Side-chain changes in a minibinder against SERP0684

The target is the UPF0223 protein SERP0684 from Staphylococcus epidermidis.

Target sequence: MEYQYPLDLDWTNDEMMKVIHFFNKIENYYEASVKGDEVLNAYKNFKHIVPGKADEKQIFKEFENKSGYNSYKVVQEIKKNPNQTLFSKDFD

Starting binder sequence: SRSEARRRLRAKIEEDREAAEAVRDEAPELHADLMDVAAAAAEIADNEESSEEELDIMYKIAKNRREHRLQQYRRRLQ

The two are predicted to dock like this:
């Protein structure tokens, strides 16, 4: 992994690990595959740390600028069917 | 492996501590910031119960924190 994740200096180690764990699930979607329930669970933990929609949009944008991966799109697909296994091909 | 992940994280911690000492006299706030990055990573590296995944995630965190502190410092010099 050569790109930076979004960072908030106020986050504890545990909070930062939950944020990075969520983005690791987004990476799994694009780079291999991921179970929908795993993404949804990671997203719920992420939302406890970043509850505001504006903050979430900024963080997703920062990650997309660095990785090229669209976290919002993946989360929206998961909400449609949480039990599916997702691949990047599913959005084409 | 878990032991390889721990060794990589500890090497990163040493690297950050060395970088911190290199700037101690001329950039004391950066020194403190880099020592803080290393200390946070050591908390996970020294925990015998840390999983391979936790060690890998902490390595990524330490890289991000170091780069962010360096960017802050560079902006102050400009």

Nothing here has been measured at the bench: every structure and every effect on binding is a computed prediction.

1. We begin with E53T, in the binder's third helix, where Glu53 hydrogen-bonds to the target's His21. The predicted binding outlook for E53T is negative. The variant has no reliable placement on the target, so we have no new contacts to read. Threonine may be too short to reach the old partner. The starting design remains the parent, the best design so far and the one we change next.

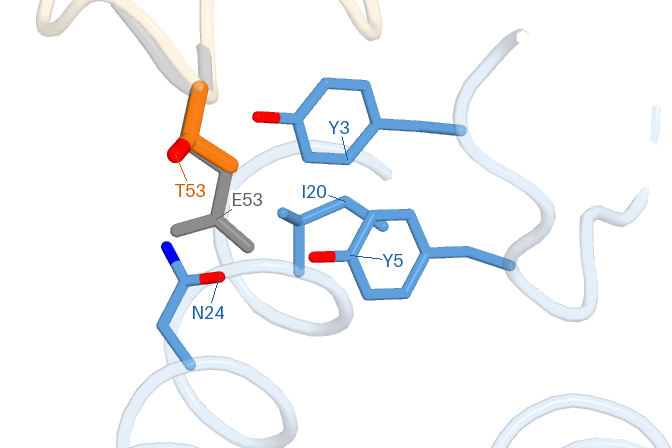
E53T with the old binder overlaid on the new pose, showing the old side chain in gray, the new in orange, and target Tyr3, Tyr5, Ile20 and Asn24 in blue. Throughout, dashed lines are the polar contacts of just the one model drawn; a bond that most other predictions lack is treated as absent in the text.

2. Further along helix 3, I61V trims an isoleucine that rests against the target's Met16, Met17 and Ile20. Against this target, I61V makes for a better predicted binder. Valine keeps both methionines and trades Ile20 for Asn13. The binder's Ala40 now packs against that asparagine instead of bonding to it through the backbone, its Asp36 gains a hydrogen bond there, and its Glu53 pairs with target Lys25. The smaller side chain may let the helices settle more comfortably. We carry I61V forward.

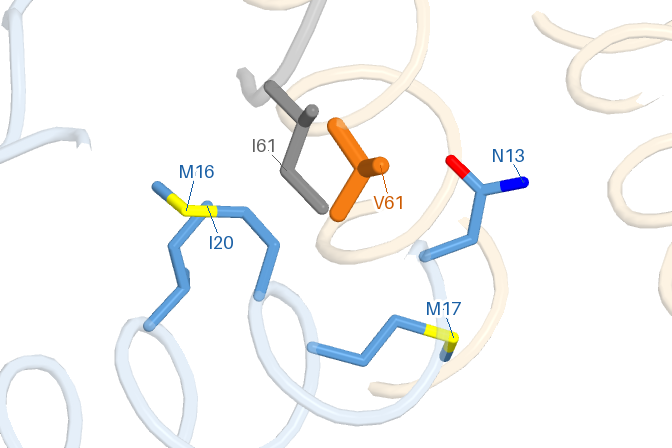
I61V beside target Asn13, Met16, Met17 and Ile20.

3. E53L replaces the glutamate that now forms a salt bridge with target Lys25. Swap in E53L and the binder probably ends up weaker in the prediction. Leucine only grazes target His21, and helix 2 loses contacts with target Asn13 and Met17, though some contacts form elsewhere. Taken with the threonine result, this suggests that a long, acidic side chain suits this polar spot. We keep Glu53.

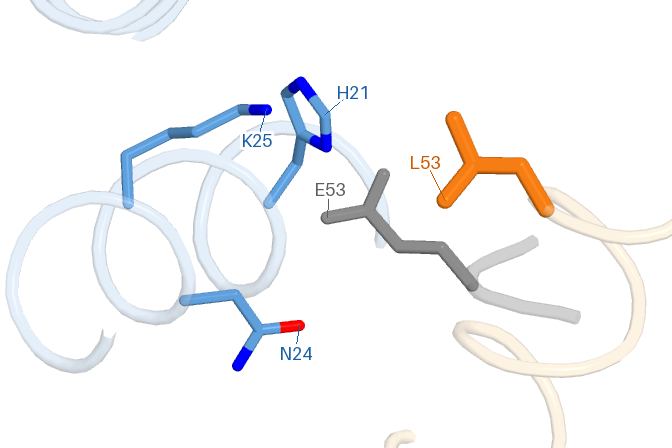
E53L near target His21, Asn24 and Lys25.

4. K63N changes a helix 3 lysine that pairs with the target's Glu2. For K63N, the computed outlook is weaker binding. Asparagine finds no lasting partner, and the binder's Asp36 and Ala40 let go of target Asn13. Its Asn64 and Glu67 pick up hydrogen bonds to the target's backbone, but these apparently cannot make up for the lost charge pair. The parent stands.

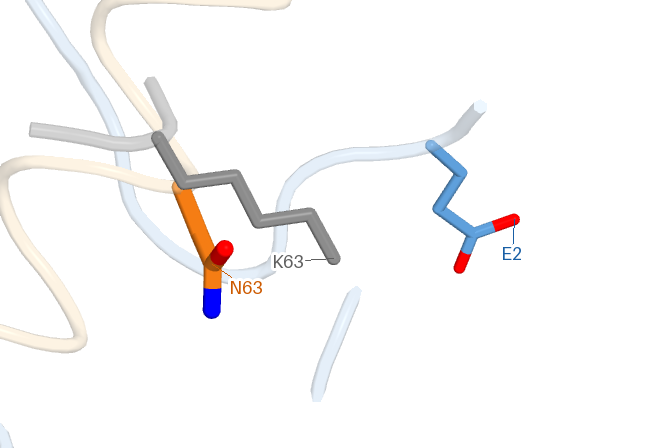
K63N and target Glu2.

5. M58F puts an aromatic ring on helix 3, where the binder's Met58 lies against target Met17. This change makes for a far worse binder in the model. No trustworthy arrangement of the complex emerges, so the reason is a guess: a flexible methionine can mould itself to a tight space that a broad, rigid ring may not fit. Met58 stays.

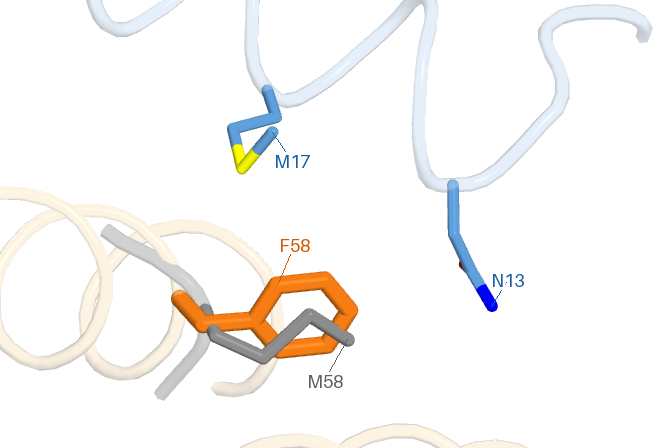
M58F with target Asn13 and Met17.

6. Next door, I57Q changes an isoleucine nestled among the target's Met17, Ile20 and His21. Put in I57Q and the binder is expected to end up much weaker. Again, its position on the target is too uncertain to interpret. Glutamine likely fares poorly because it brings a polar amide to a largely greasy patch, where shedding water earns little in return. We keep Ile57.

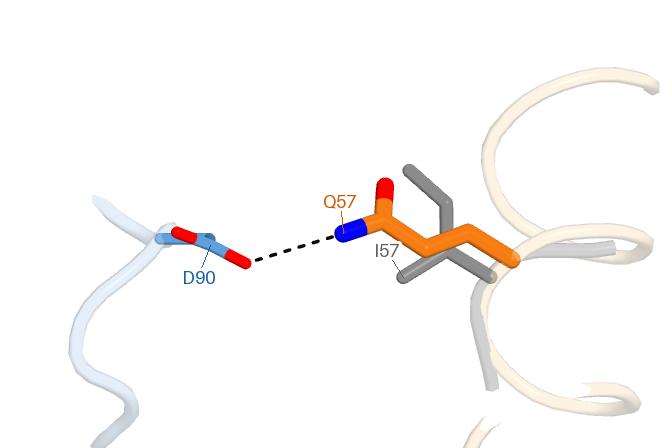
I57Q with the old binder overlaid on the new pose, and target Asp90 drawn.

7. R65V replaces a helix 3 arginine that hydrogen-bonds to target Asn13 and to the backbone of target Trp11. The predicted outlook for R65V is positive. Valine gives up those bonds and sits against target Met16. A plausible reading is that a compact hydrophobic contact is worth more here than polar bonds that compete with water and tie down a long, flexible chain. The parent becomes I61V+R65V.

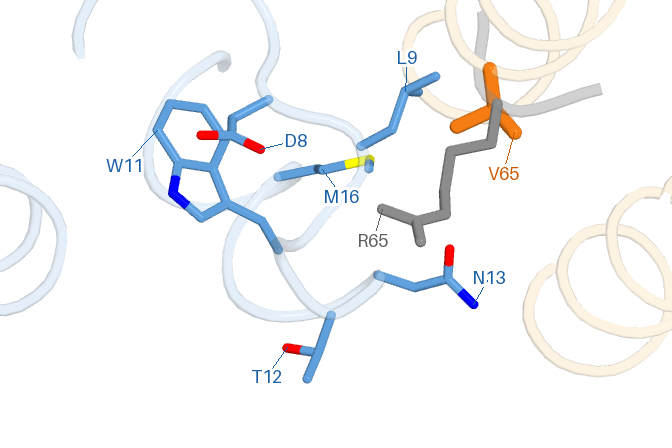
R65V among target Asp8, Leu9, Trp11, Thr12, Asn13 and Met16.

8. Over on helix 2, A40D changes an alanine that touches the target's Asn13. Against the target, A40D makes for a worse predicted binder. Yet aspartate keeps that contact and adds a hydrogen bond to the same residue, so the contacts alone do not explain the result. Fitting a larger, charged group into close quarters may cost more than the bond returns. Ala40 stays.

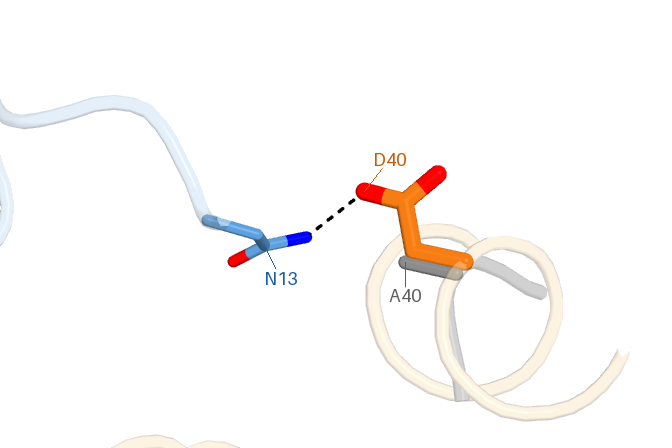
A40D next to target Asn13.

9. A turn earlier, D36N removes the charge from an aspartate that hydrogen-bonds to target Asn13. Swap in D36N and the design is predicted to bind much like the parent. Asparagine makes the hydrogen bond too, which suggests that a polar group of this size is enough and the charge matters little. With no clear gain, we keep Asp36.

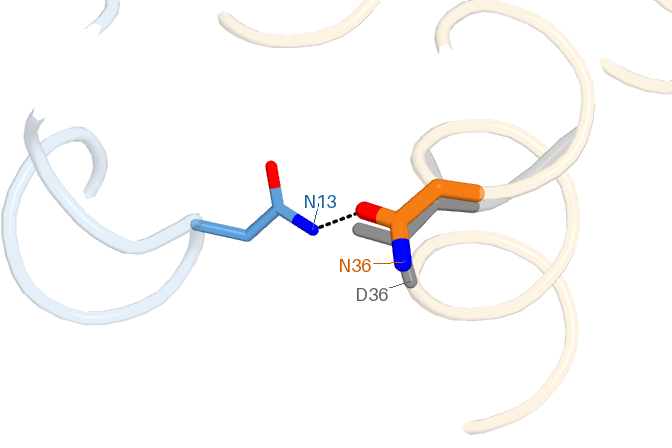
D36N next to target Asn13.

10. Back on helix 3, we have K60R. The binder's Lys60 hydrogen-bonds to target Tyr5 and Asn24 while lying along Tyr5 and Ile20. The computed binding outlook for K60R is strongly negative. Arginine keeps the hydrogen bonds and adds a salt bridge to target Glu27, but it no longer packs against Tyr5, and the binder's Asn64 loses its bond to that tyrosine's backbone. The bulkier head group may disturb the fit around Tyr5, even though the charge is conserved. The parent is unchanged.

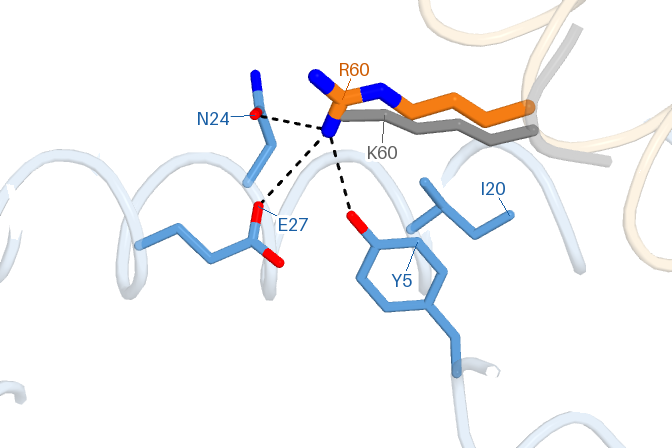
K60R with target Tyr5, Ile20, Asn24 and Glu27.

11. V37L enlarges a helix 2 valine that only brushes the target's Asn13. In the model, V37L makes for a far worse binder. Leucine has just as little contact, but the binder's Ala40, Ile57 and Met58 lose their packing with target Asn13, Ile20 and Met17, respectively, while the later part of helix 3 gains bonds to target Tyr3. The effect is probably indirect, perhaps through the way the binder's own helices fit together. We keep Val37.

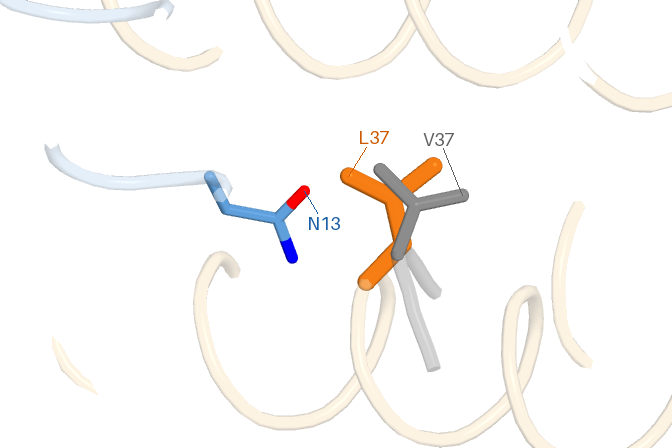
V37L and target Asn13.

12. A40H returns to the helix 2 alanine that rests on target Asn13. With A40H in place, the binder probably ends up weaker, by the prediction. Histidine still touches Asn13 and adds a hydrogen bond to target Asp14, and helix 3 gains contacts with target Glu2 and Tyr3. As with aspartate, extra contacts bring no benefit, which hints that this position is best left small. Alanine remains.

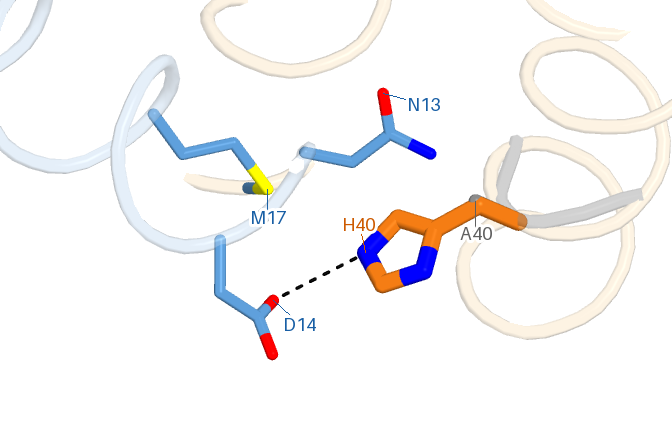
A40H near target Asn13, Asp14 and Met17.

13. K60I puts a branched hydrophobe in place of the lysine that bonds to target Tyr5 and Asn24 and lies against Tyr5 and Ile20. The outlook for K60I is a large drop in predicted binding. Isoleucine contacts target Tyr3 and Tyr5, but the hydrogen bonds are gone and the binder shifts. Its Ile57 leaves target Met17 and Ile20, and its Glu53 approaches the like charge of target Glu38. Considering arginine too, this site seems to need lysine's slender chain as well as its polar tip. Lys60 stays.

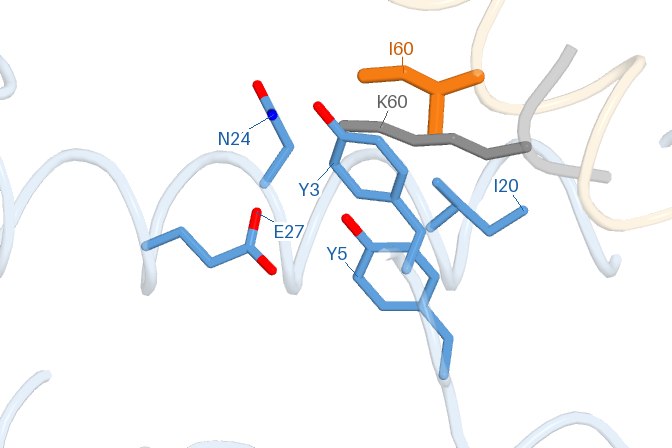
K60I with target Tyr3, Tyr5, Ile20, Asn24 and Glu27.

14. In this round, E67F changes a helix 3 glutamate that leans on the target's Glu2. Against the target, E67F leaves predicted binding essentially unchanged. Phenylalanine lies against target Gln4 instead, and the binder's Asn64 gains packing with Gln4 and Tyr5. This looks like a tolerant edge position, where one modest contact can replace another. The parent keeps Glu67.

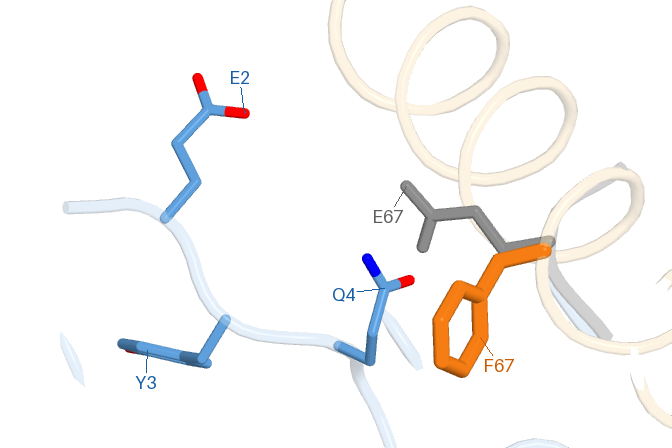
E67F beside target Glu2, Tyr3 and Gln4.

15. N64V replaces a helix 3 asparagine that hydrogen-bonds to the backbone of target Tyr5 and touches target Leu7. Swap in N64V and the modelled binder ends up far weaker. Valine packs against both residues, but its side chain cannot make the bond. The binder's Ile57 also loses target Met17 and Ile20, and its Glu53 nears target Glu38, although its Lys60 gains a salt bridge to Glu27. The amide may help align the helix with the target's loop. We keep Asn64.

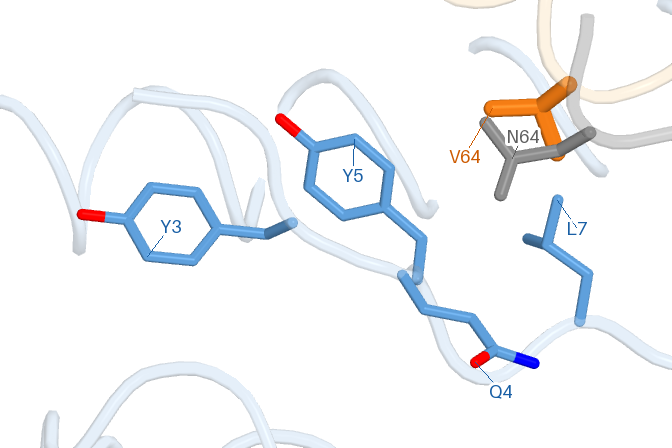
N64V with target Tyr3, Gln4, Tyr5 and Leu7.

16. H68M changes a histidine, a turn further along helix 3, that contacts the target's Leu9. The predicted binding outlook for H68M is favorable. Methionine stretches across target Leu7, Asp8 and Leu9. Its flexible, nonpolar chain likely follows the leucines of this loop better than a polar ring can. The parent becomes I61V+R65V+H68M.

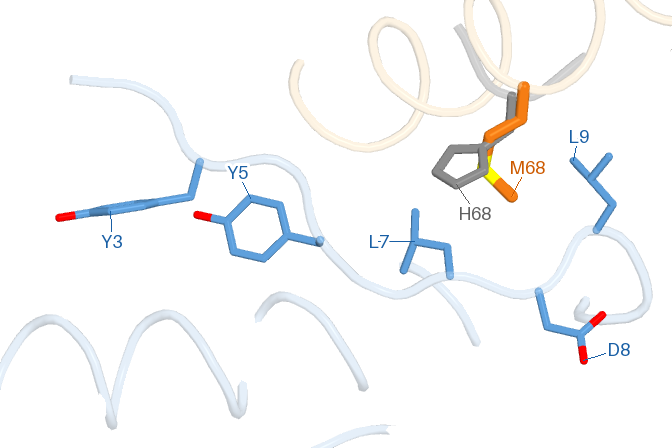
H68M alongside target Tyr3, Tyr5, Leu7, Asp8 and Leu9.

17. R69Q shortens and neutralizes the neighboring arginine, which also rests on target Leu9. Against the target, R69Q makes for a worse binder by computation. Glutamine still touches Leu9, and the binder's Asn64 and Glu67 gain contacts near the target's N-terminus, so the contacts offer no clear explanation. Arginine's positive charge may be useful near this acidic stretch of the target. Arg69 stays.

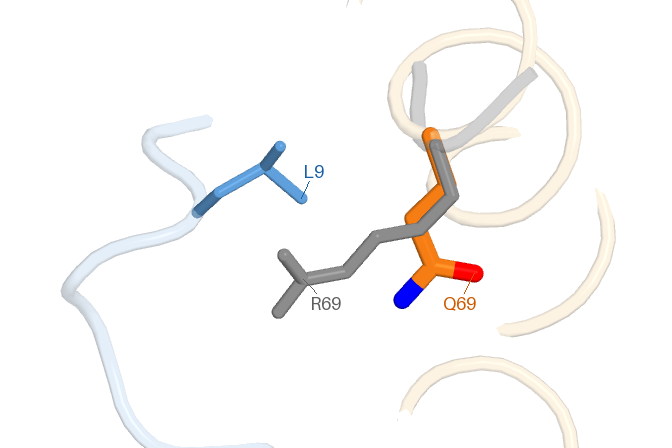
R69Q and target Leu9.

The best design in this series is I61V+R65V+H68M, from round 16. It is predicted to bind far better than the start, with a confidently modelled interface.

Final binder sequence: SRSEARRRLRAKIEEDREAAEAVRDEAPELHADLMDVAAAAAEIADNEESSEEELDIMYKVAKNVREMRLQQYRRRLQ

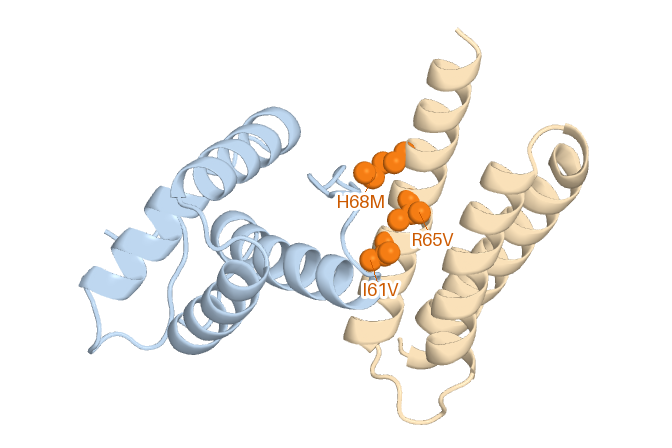
The whole final complex, with the target in pale blue, the binder in pale orange and the side chains that differ from the start as orange spheres.

So what does this target want? The predictions favor a binder whose third helix lays moderately sized hydrophobic side chains over the target's Met16, Met17 and Ile20. The binder's Ile57, Met58, Val61 and Val65 do this, with Ile44 joining from helix 2. Further along, they favor a flexible Met68 over target Leu7 and Leu9, with Arg69 beside it.

Around that core, they favor particular polar residues on the binder: Lys60 for target Tyr5 and Asn24, Asn64 beside the target's loop, Glu53 opposite target Lys25, and Lys63 opposite target Glu2. Binder positions 36 and 67 tolerate the changes tried.

The predictions disfavor extra bulk at binder positions 37 and 40, a phenyl ring at 58, a polar amide at 57, valine at 64, and loss of charge at 53, 63 or 69. At position 60, even arginine is a poor substitute. Above all, they favor preserving the fit of the whole interface over adding a hydrogen bond or salt bridge at one spot.